The target was a SAF domain-containing protein from Micrococcales, possibly a single domain of a longer chain. Its site combined a helical patch of hydrophobic and charged side chains with neighbouring strands that offered backbone hydrogen bonds.

Target sequence: MHVGPTTSEAESQRLRRSLFVVKDVRAGEEITAENVRSIRPAGGLEPRYLDVVLGRTFAKDVERGTPLSWDLV

The starting binder, an antibody Fv: VH: QVQLVESGGNVVQPGRSLRLSCTASGFDFDESFMHWVRQAPDKGLEWVAIILYDPDVTFYADSVKGRFTISRDNSKDTLYLQMNSLRAEDTAVYYCAKSSGNRYARWVLDVWGQGTTVTVSS VL: DIQMTQSPSTLSASVGDRVTITCRASQSVFKHLAWYQQKPGKAPKLLIYKASNLHSGVPSRFSGSGSGTEFTLTISGLQPDDFATYYCQQSQRLFTFGQGTKVEIK

Computed backbone of the complex, before any changes:
Amino acid sequence: MHVGPTTSEAESQRLRRSLFVVKDVRAGEEITAENVRSIRPAGGLEPRYLDVVLGRTFAKDVERGTPLSWDLV
Amino acid sequence: QVQLVESGGNVVQPGRSLRLSCTASGFDFDESFMHWVRQAPDKGLEWVAIILYDPDVTFYADSVKGRFTISRDNSKDTLYLQMNSLRAEDTAVYYCAKSSGNRYARWVLDVWGQGTTVTVSS
Amino acid sequence: DIQMTQSPSTLSASVGDRVTITCRASQSVFKHLAWYQQKPGKAPKLLIYKASNLHSGVPSRFSGSGSGTEFTLTISGLQPDDFATYYCQQSQRLFTFGQGTKVEIK
Repeated sequence: MHVGPTTSEAESQRLRRSLFVVKDVRAGEEITAENVRSIRPAGGLEPRYLDVVLGRTFAKDVERGTPLSWDLV
Repeated sequence: QVQLVESGGNVVQPGRSLRLSCTASGFDFDESFMHWVRQAPDKGLEWVAIILYDPDVTFYADSVKGRFTISRDNSKDTLYLQMNSLRAEDTAVYYCAKSSGNRYARWVLDVWGQGTTVTVSS
Repeated sequence: DIQMTQSPSTLSASVGDRVTITCRASQSVFKHLAWYQQKPGKAPKLLIYKASNLHSGVPSRFSGSGSGTEFTLTISGLQPDDFATYYCQQSQRLFTFGQGTKVEIK
């Protein structure tokens, strides 16, 4: 039997929001509030970074559903 | 008036450590990304490190990764560079610089200090 | 890693000349390119951001153009204050400066 913070942490992370790419985008396309959004779960950049990444361009082609990371911006 | 003032440059032997400070005034320090950039004698500019709003997000040039640590104290409006395992090629004037609040210039260096000189020689 | 190559390395010009400096990136940096001016013994100053936007307080004789891998800085009607070294910098993937272009009096 495995009991511990790992299970509780996993449940908490499903509820937290983070930044995701929500439309298919190509390298060079501008990052906008239409193609990056704060949604559940955790795993992308923290929502406070939305304002930081708006107006940059995607470094790579990115599929819808990808968690945003610093190597993509 | 926006101002950045570096301090802590010195002459040290290879393998030693040195800590640089940069005191900021005239702007909202904790709303700016902060950078270190260096320039060896008679050479060009070399970016060293960036720290974002929170101290948790930092990036380094490959030449200093693992040896240098950028940090900030937002309560003192002060940026730091801890330089360990110093080498002769680290000899340079070290500038601190800040980003613009404008999102189109947020990743460029709109205000620079006048620099502090680090010399690493035996 | 993105390498930035400037040309020429040194340029001799007279007051009133039109001066063009080029910067080439080893891969696309889109429009994430800045230009800086540095005079001896002084810190650099920002001139141009996002390839073509003039920074506040910079004289209109400075202009920037380009995208992708090729960029230019142009000084129209060179003034005595413009004799300096100029650096480009990409900010697409971390940060890389060009090696600099020194503009000297002819």

All structures and binding outcomes here were predictions, with no experimental measurements behind them. Binder residues are marked heavy or light and numbered sequentially along each chain, not by an antibody scheme.

At the start, heavy F33 and Y53 lay against target V52, while heavy L52, V57 and F59 gathered around target W70. Heavy D54 and R106 formed salt bridges with target R48 and D51, respectively, and heavy W107 spanned target V52 and R56. Light F30 covered target A27 and G28, and light H32, S91 and Q92 engaged the strand carrying target R56 and T57. This design was the first baseline, and a candidate replaced the baseline only by outranking it.

With heavy F33->H engineered in, the binder was predicted to be a far looser partner. The phenylalanine in CDR-H1 had rested on target V52, whereas the histidine variant could not be placed reliably. A smaller, more polar ring probably suited the valine poorly, and the mutation was dropped.

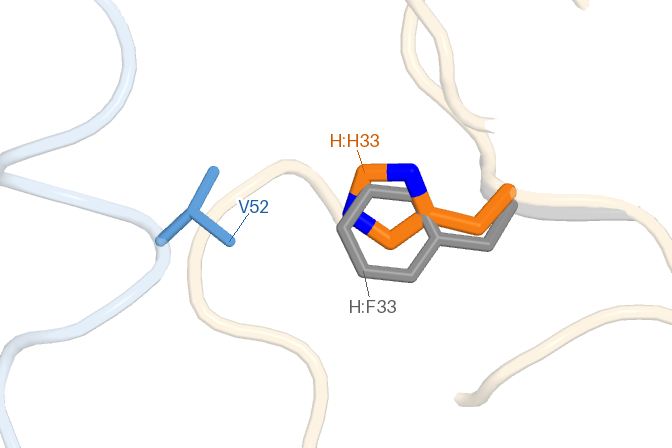
Heavy F33->H overlaid on the earlier pose near target V52, with the old side chain gray, the new one orange and the target blue. Only one of the repeated predictions is pictured each time, with dashes for its possible hydrogen bonds; the text goes by what most predictions agree on, which may be fewer bonds.

Making heavy Y104->S left modelled binding essentially untouched. The tyrosine in CDR-H3 had only grazed target E30 and G55, and serine made no lasting contact, while heavy R103 gained a salt bridge to target D51. The ring apparently contributed little in this setting. The baseline stayed as it was.

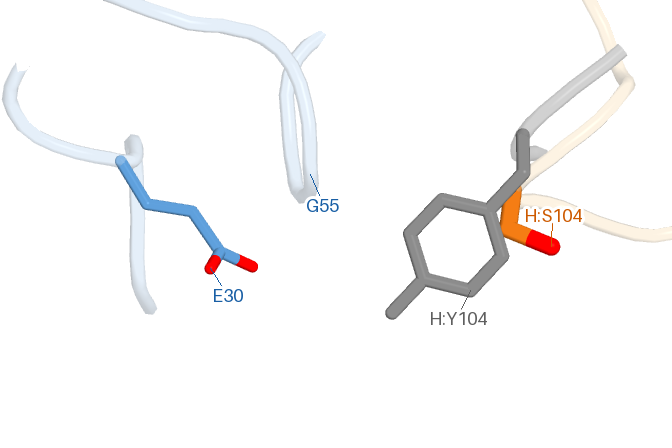
Heavy Y104->S with target E30 and G55.

The heavy F33->N + heavy D56->K + light Q92->R candidate, set against the baseline, was a much weaker predicted binder and was discarded. Heavy F33 had covered target V52, heavy D56 had lacked a stable partner, and light Q92 had hydrogen-bonded to target R56 and T57. No dependable pose emerged to show new contacts. Losing the phenylalanine was a plausible cause, given the histidine result.

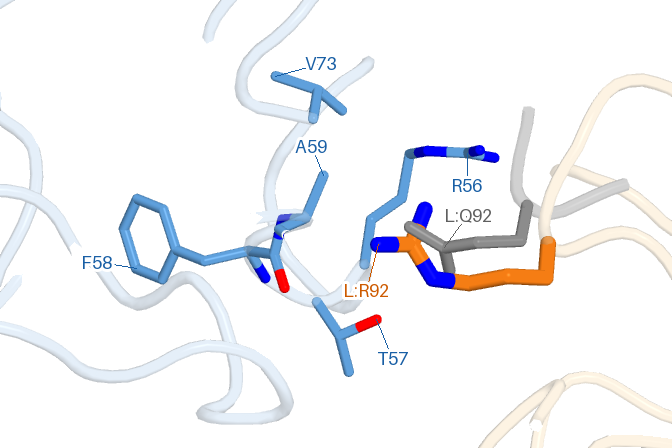
Light Q92->R with target R56, T57, F58, A59 and V73.

For heavy F59->S, the computed verdict was neutral. The phenylalanine in CDR-H2 had leaned on target W70, and serine gave up that contact at no evident cost, perhaps because heavy L52 and V57 still covered the tryptophan. The baseline kept its phenylalanine.

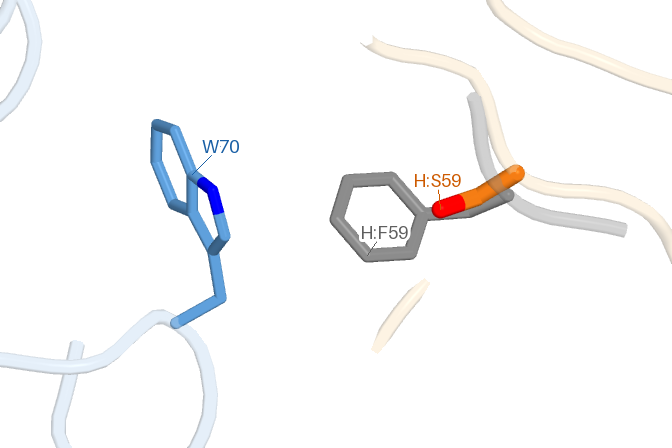
Heavy F59->S with target W70.

With heavy F33->N + heavy R106->P + light Q92->R, predicted binding deteriorated sharply relative to the baseline. These mutations removed the ring on target V52, the arginine paired with target D51 and the glutamine bonded to target T57. The resulting complex was too uncertain to interpret, and none was kept. Blame could not be divided, although a polar residue at heavy position 33 again accompanied a large loss.

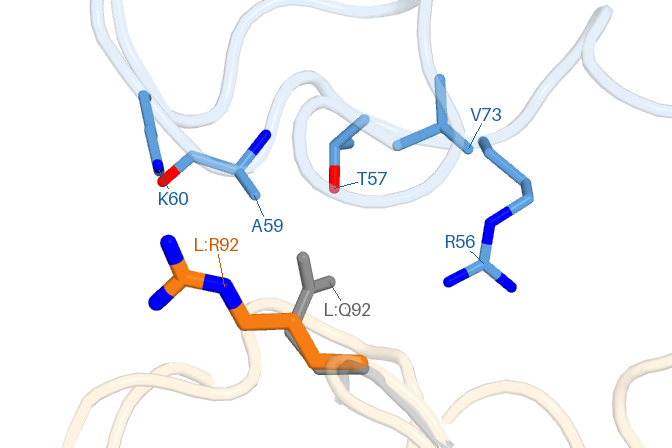
Light Q92->R overlaid on the earlier pose near target R56, T57, A59, K60 and V73.

Once heavy D56->K + light K50->H + light Q92->R was engineered in, the binder was predicted to be a tighter partner. Heavy position 56 had no persistent contact before or after, and light H50 lost the lysine's faint touch on target G55. Light R92, in CDR-L3, preserved the hydrogen bonds to target R56 and T57, added bonding to the T57 backbone and reached target A59, despite bringing its positive charge near target R56.

Elsewhere, heavy D54 exchanged its contacts with target R48 for a backbone hydrogen bond to target Y49, and heavy R106 lost its bond to the target D51 backbone. The reach of light R92 offered a possible explanation, but no mutation was tested alone. All three entered the baseline.

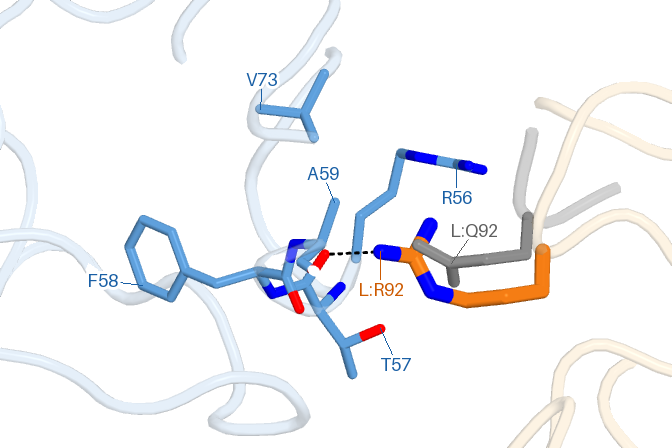
Light Q92->R beside target R56, T57, F58, A59 and V73.

Making light F30->T compromised modelled binding. The phenylalanine in CDR-L1 had lain across target G28 and T57, while threonine held no regular contact, and heavy Y53 also slipped off target V52. Glycine leaves its backbone open to a flat ring, which a short, branched side chain probably could not replace. The mutation was not retained.

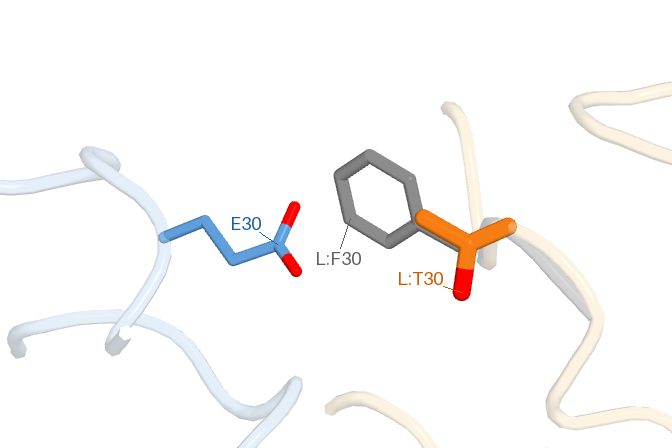
Light F30->T near target E30, with the earlier binder overlaid on the new pose.

The light R92->M candidate was predicted to bind about as well as the baseline. Methionine kept the backbone hydrogen bond to target R56 and rested against target T57, but lost the bonds to T57 and the contact with target A59. Relief of the repulsion near target R56 may have compensated, as may a restored salt bridge between heavy D54 and target R48. Arginine stayed, though its charge seemed dispensable.

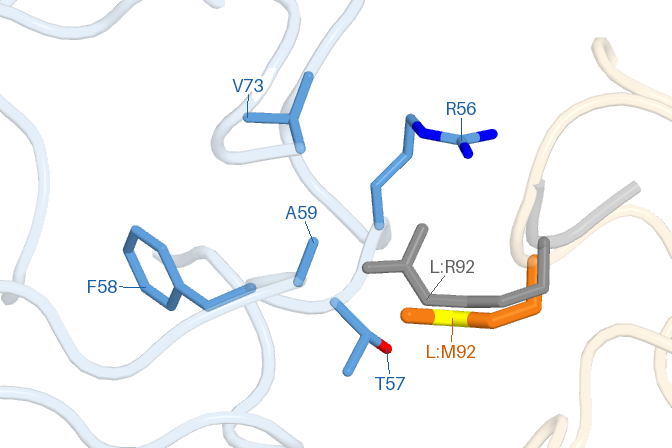
Light R92->M with target R56, T57, F58, A59 and V73.

For heavy L52->T, the computed verdict was a loss. Leucine had pressed against target W70, whereas threonine found no stable partner, and heavy D54 lost its backbone bond to target Y49. The shorter, more polar side chain probably left the indole less well covered. Leucine remained, its contact apparently more important than that of heavy F59.

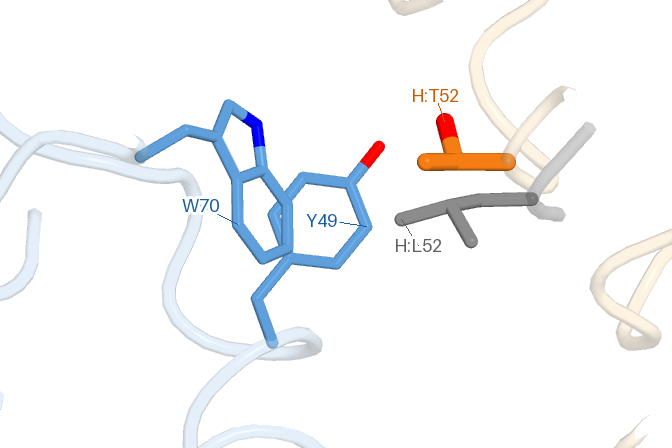
Heavy L52->T with target Y49 and W70.

With light F30->Y, predicted binding improved over the baseline. Tyrosine maintained the ring contacts with target G28 and T57 and added a hydrogen bond to the G28 backbone, suggesting that this spot suited an aromatic ring with a polar tip. Farther away, heavy Y53 bonded to the backbone of target R48, and heavy D54 regained its salt bridge to that residue, so the benefit may not have been purely local. The tyrosine was carried forward.

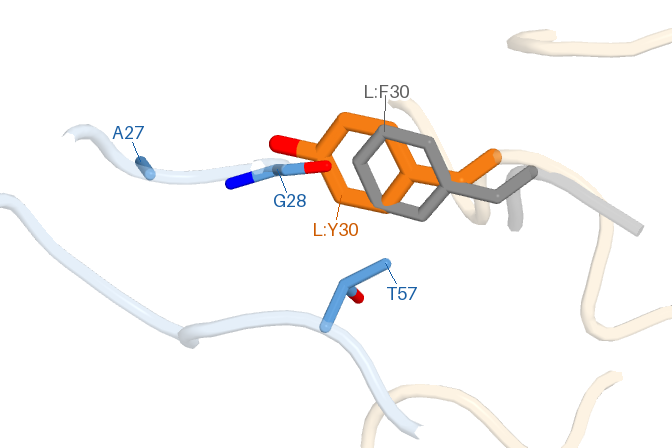
Light F30->Y with target A27, G28 and T57.

Engineering in heavy Y53->F gave a partner whose expected binding was about unchanged. Without the hydroxyl, the hydrogen bond to the target R48 backbone disappeared, but the ring still met target Y49 and V52 and now lay against R48 too. The ring seemed sufficient, and the baseline was left alone.

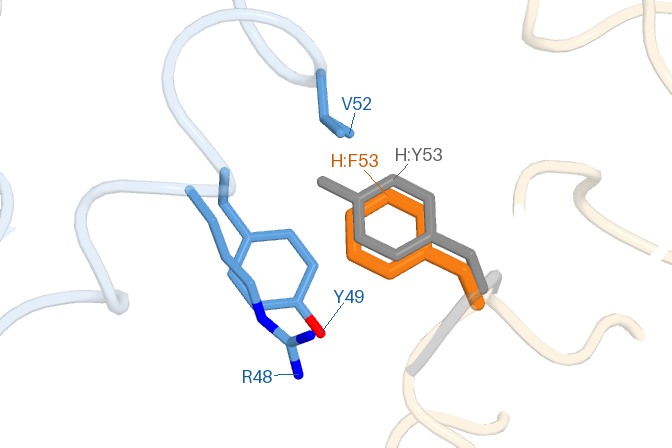
Heavy Y53->F with target R48, Y49 and V52.

Making heavy L52->I + heavy V57->N + light Y30->M severely compromised modelled binding. Both heavy positions still touched target W70, with isoleucine also reaching target Y49 and asparagine hydrogen-bonding to both aromatics. Light M30 stayed on target G28 and T57 but lacked the tyrosine's hydrogen bond. Heavy Y53 and R106 also lost their bonds to the target backbone. Placing an amide in a hydrophobic cluster or removing the light-chain ring may have hurt, but the contacts did not explain so large a drop. The candidate was discarded.

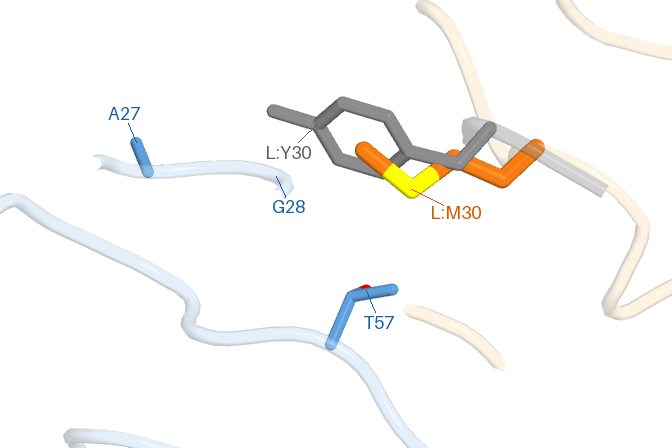
Light Y30->M with target A27, G28 and T57.

The heavy P55->E candidate, set against the baseline, was a stronger predicted binder and replaced it. Neither proline nor glutamate at this CDR-H2 position consistently touched the target, and the only added contact was heavy Y104 settling against target E30. Altered loop flexibility or charge might have helped, but the contacts left the cause unclear.

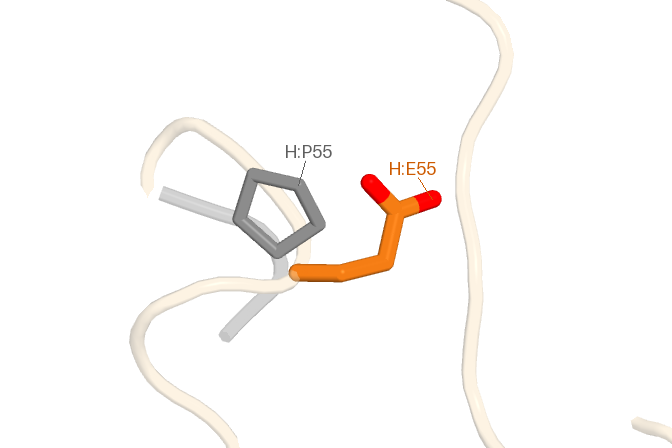
Heavy P55->E, with no target residue near enough to draw.

For heavy Y53->F + heavy S100->P + heavy R106->P, the computed verdict was a large loss. Heavy F53 extended the tyrosine's contact with target V52 to target R48 and Y49, while heavy position 100 remained without a partner. Heavy P106 sat against target V52 in place of the arginine's bond to the target D51 backbone, and heavy R103 moved from target L54 and G55 to D51. Prolines restrict the backbone and may have reshaped CDR-H3, though neither was tested alone. The baseline stood.

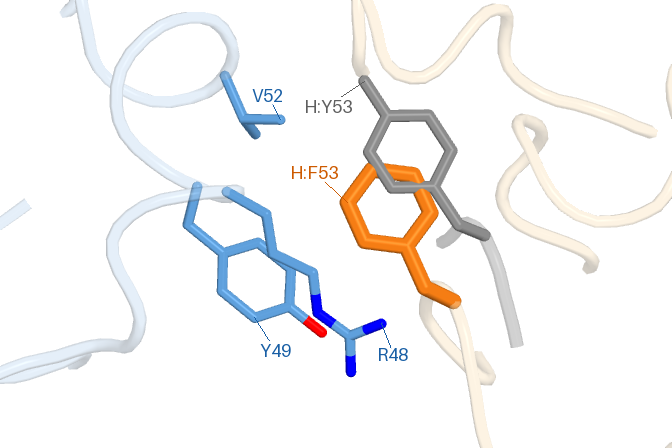
Heavy Y53->F beside target R48, Y49 and V52.

With heavy Y53->F alone on this baseline, predicted binding persisted roughly unchanged. Phenylalanine held the contact with target V52 and added target Y49, but was not adopted. Its neutrality pointed toward one or both prolines as the source of the preceding loss.

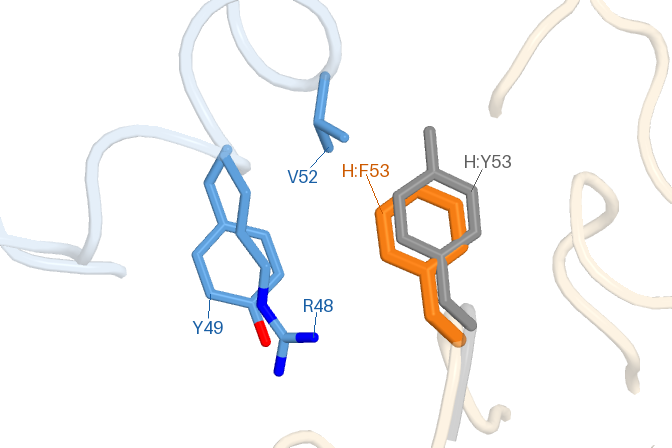
Heavy Y53->F near target R48, Y49 and V52.

The best design overall carried heavy P55->E + heavy D56->K + light F30->Y + light K50->H + light Q92->R. It ranked far above the start, and its interface was predicted with moderate confidence.

Final sequence: VH: QVQLVESGGNVVQPGRSLRLSCTASGFDFDESFMHWVRQAPDKGLEWVAIILYDEKVTFYADSVKGRFTISRDNSKDTLYLQMNSLRAEDTAVYYCAKSSGNRYARWVLDVWGQGTTVTVSS VL: DIQMTQSPSTLSASVGDRVTITCRASQSVYKHLAWYQQKPGKAPKLLIYHASNLHSGVPSRFSGSGSGTEFTLTISGLQPDDFATYYCQQSRRLFTFGQGTKVEIK

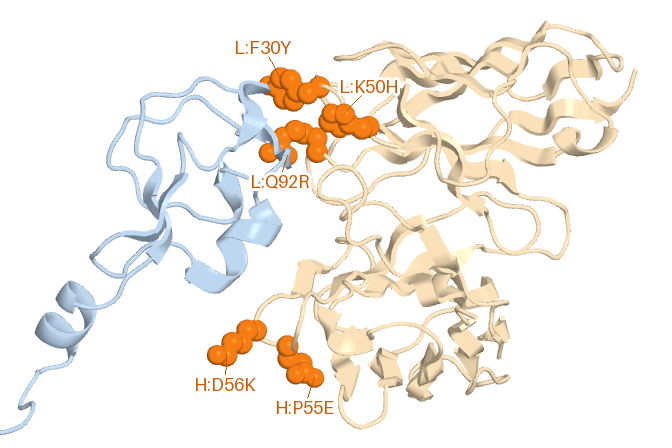
The whole final complex, with the target pale blue, the binder pale orange and side chains that differ from the start as orange spheres.

Taken together, the predictions favored hydrophobic cover for the target's helical patch: phenylalanine at heavy 33 and either tyrosine or phenylalanine at heavy 53 against target V52, and leucine at heavy 52 against target W70. On the strands, they favored an aromatic at light 30 over target G28 and T57, preferably tyrosine, although its hydrogen bond was absent from the final model. Light 92 accepted a long side chain, arginine or methionine, with the backbone bond to target R56 intact. Heavy W107 and light H32 and S91 also engaged target R56 but were never varied.

Glutamate was preferred to proline at heavy 55 without any direct contact, and heavy 59 and 104 each tolerated serine in the starting design. The predictions disfavored polar replacements at heavy 33, threonine at heavy 52 or light 30 and, less certainly, prolines in CDR-H3.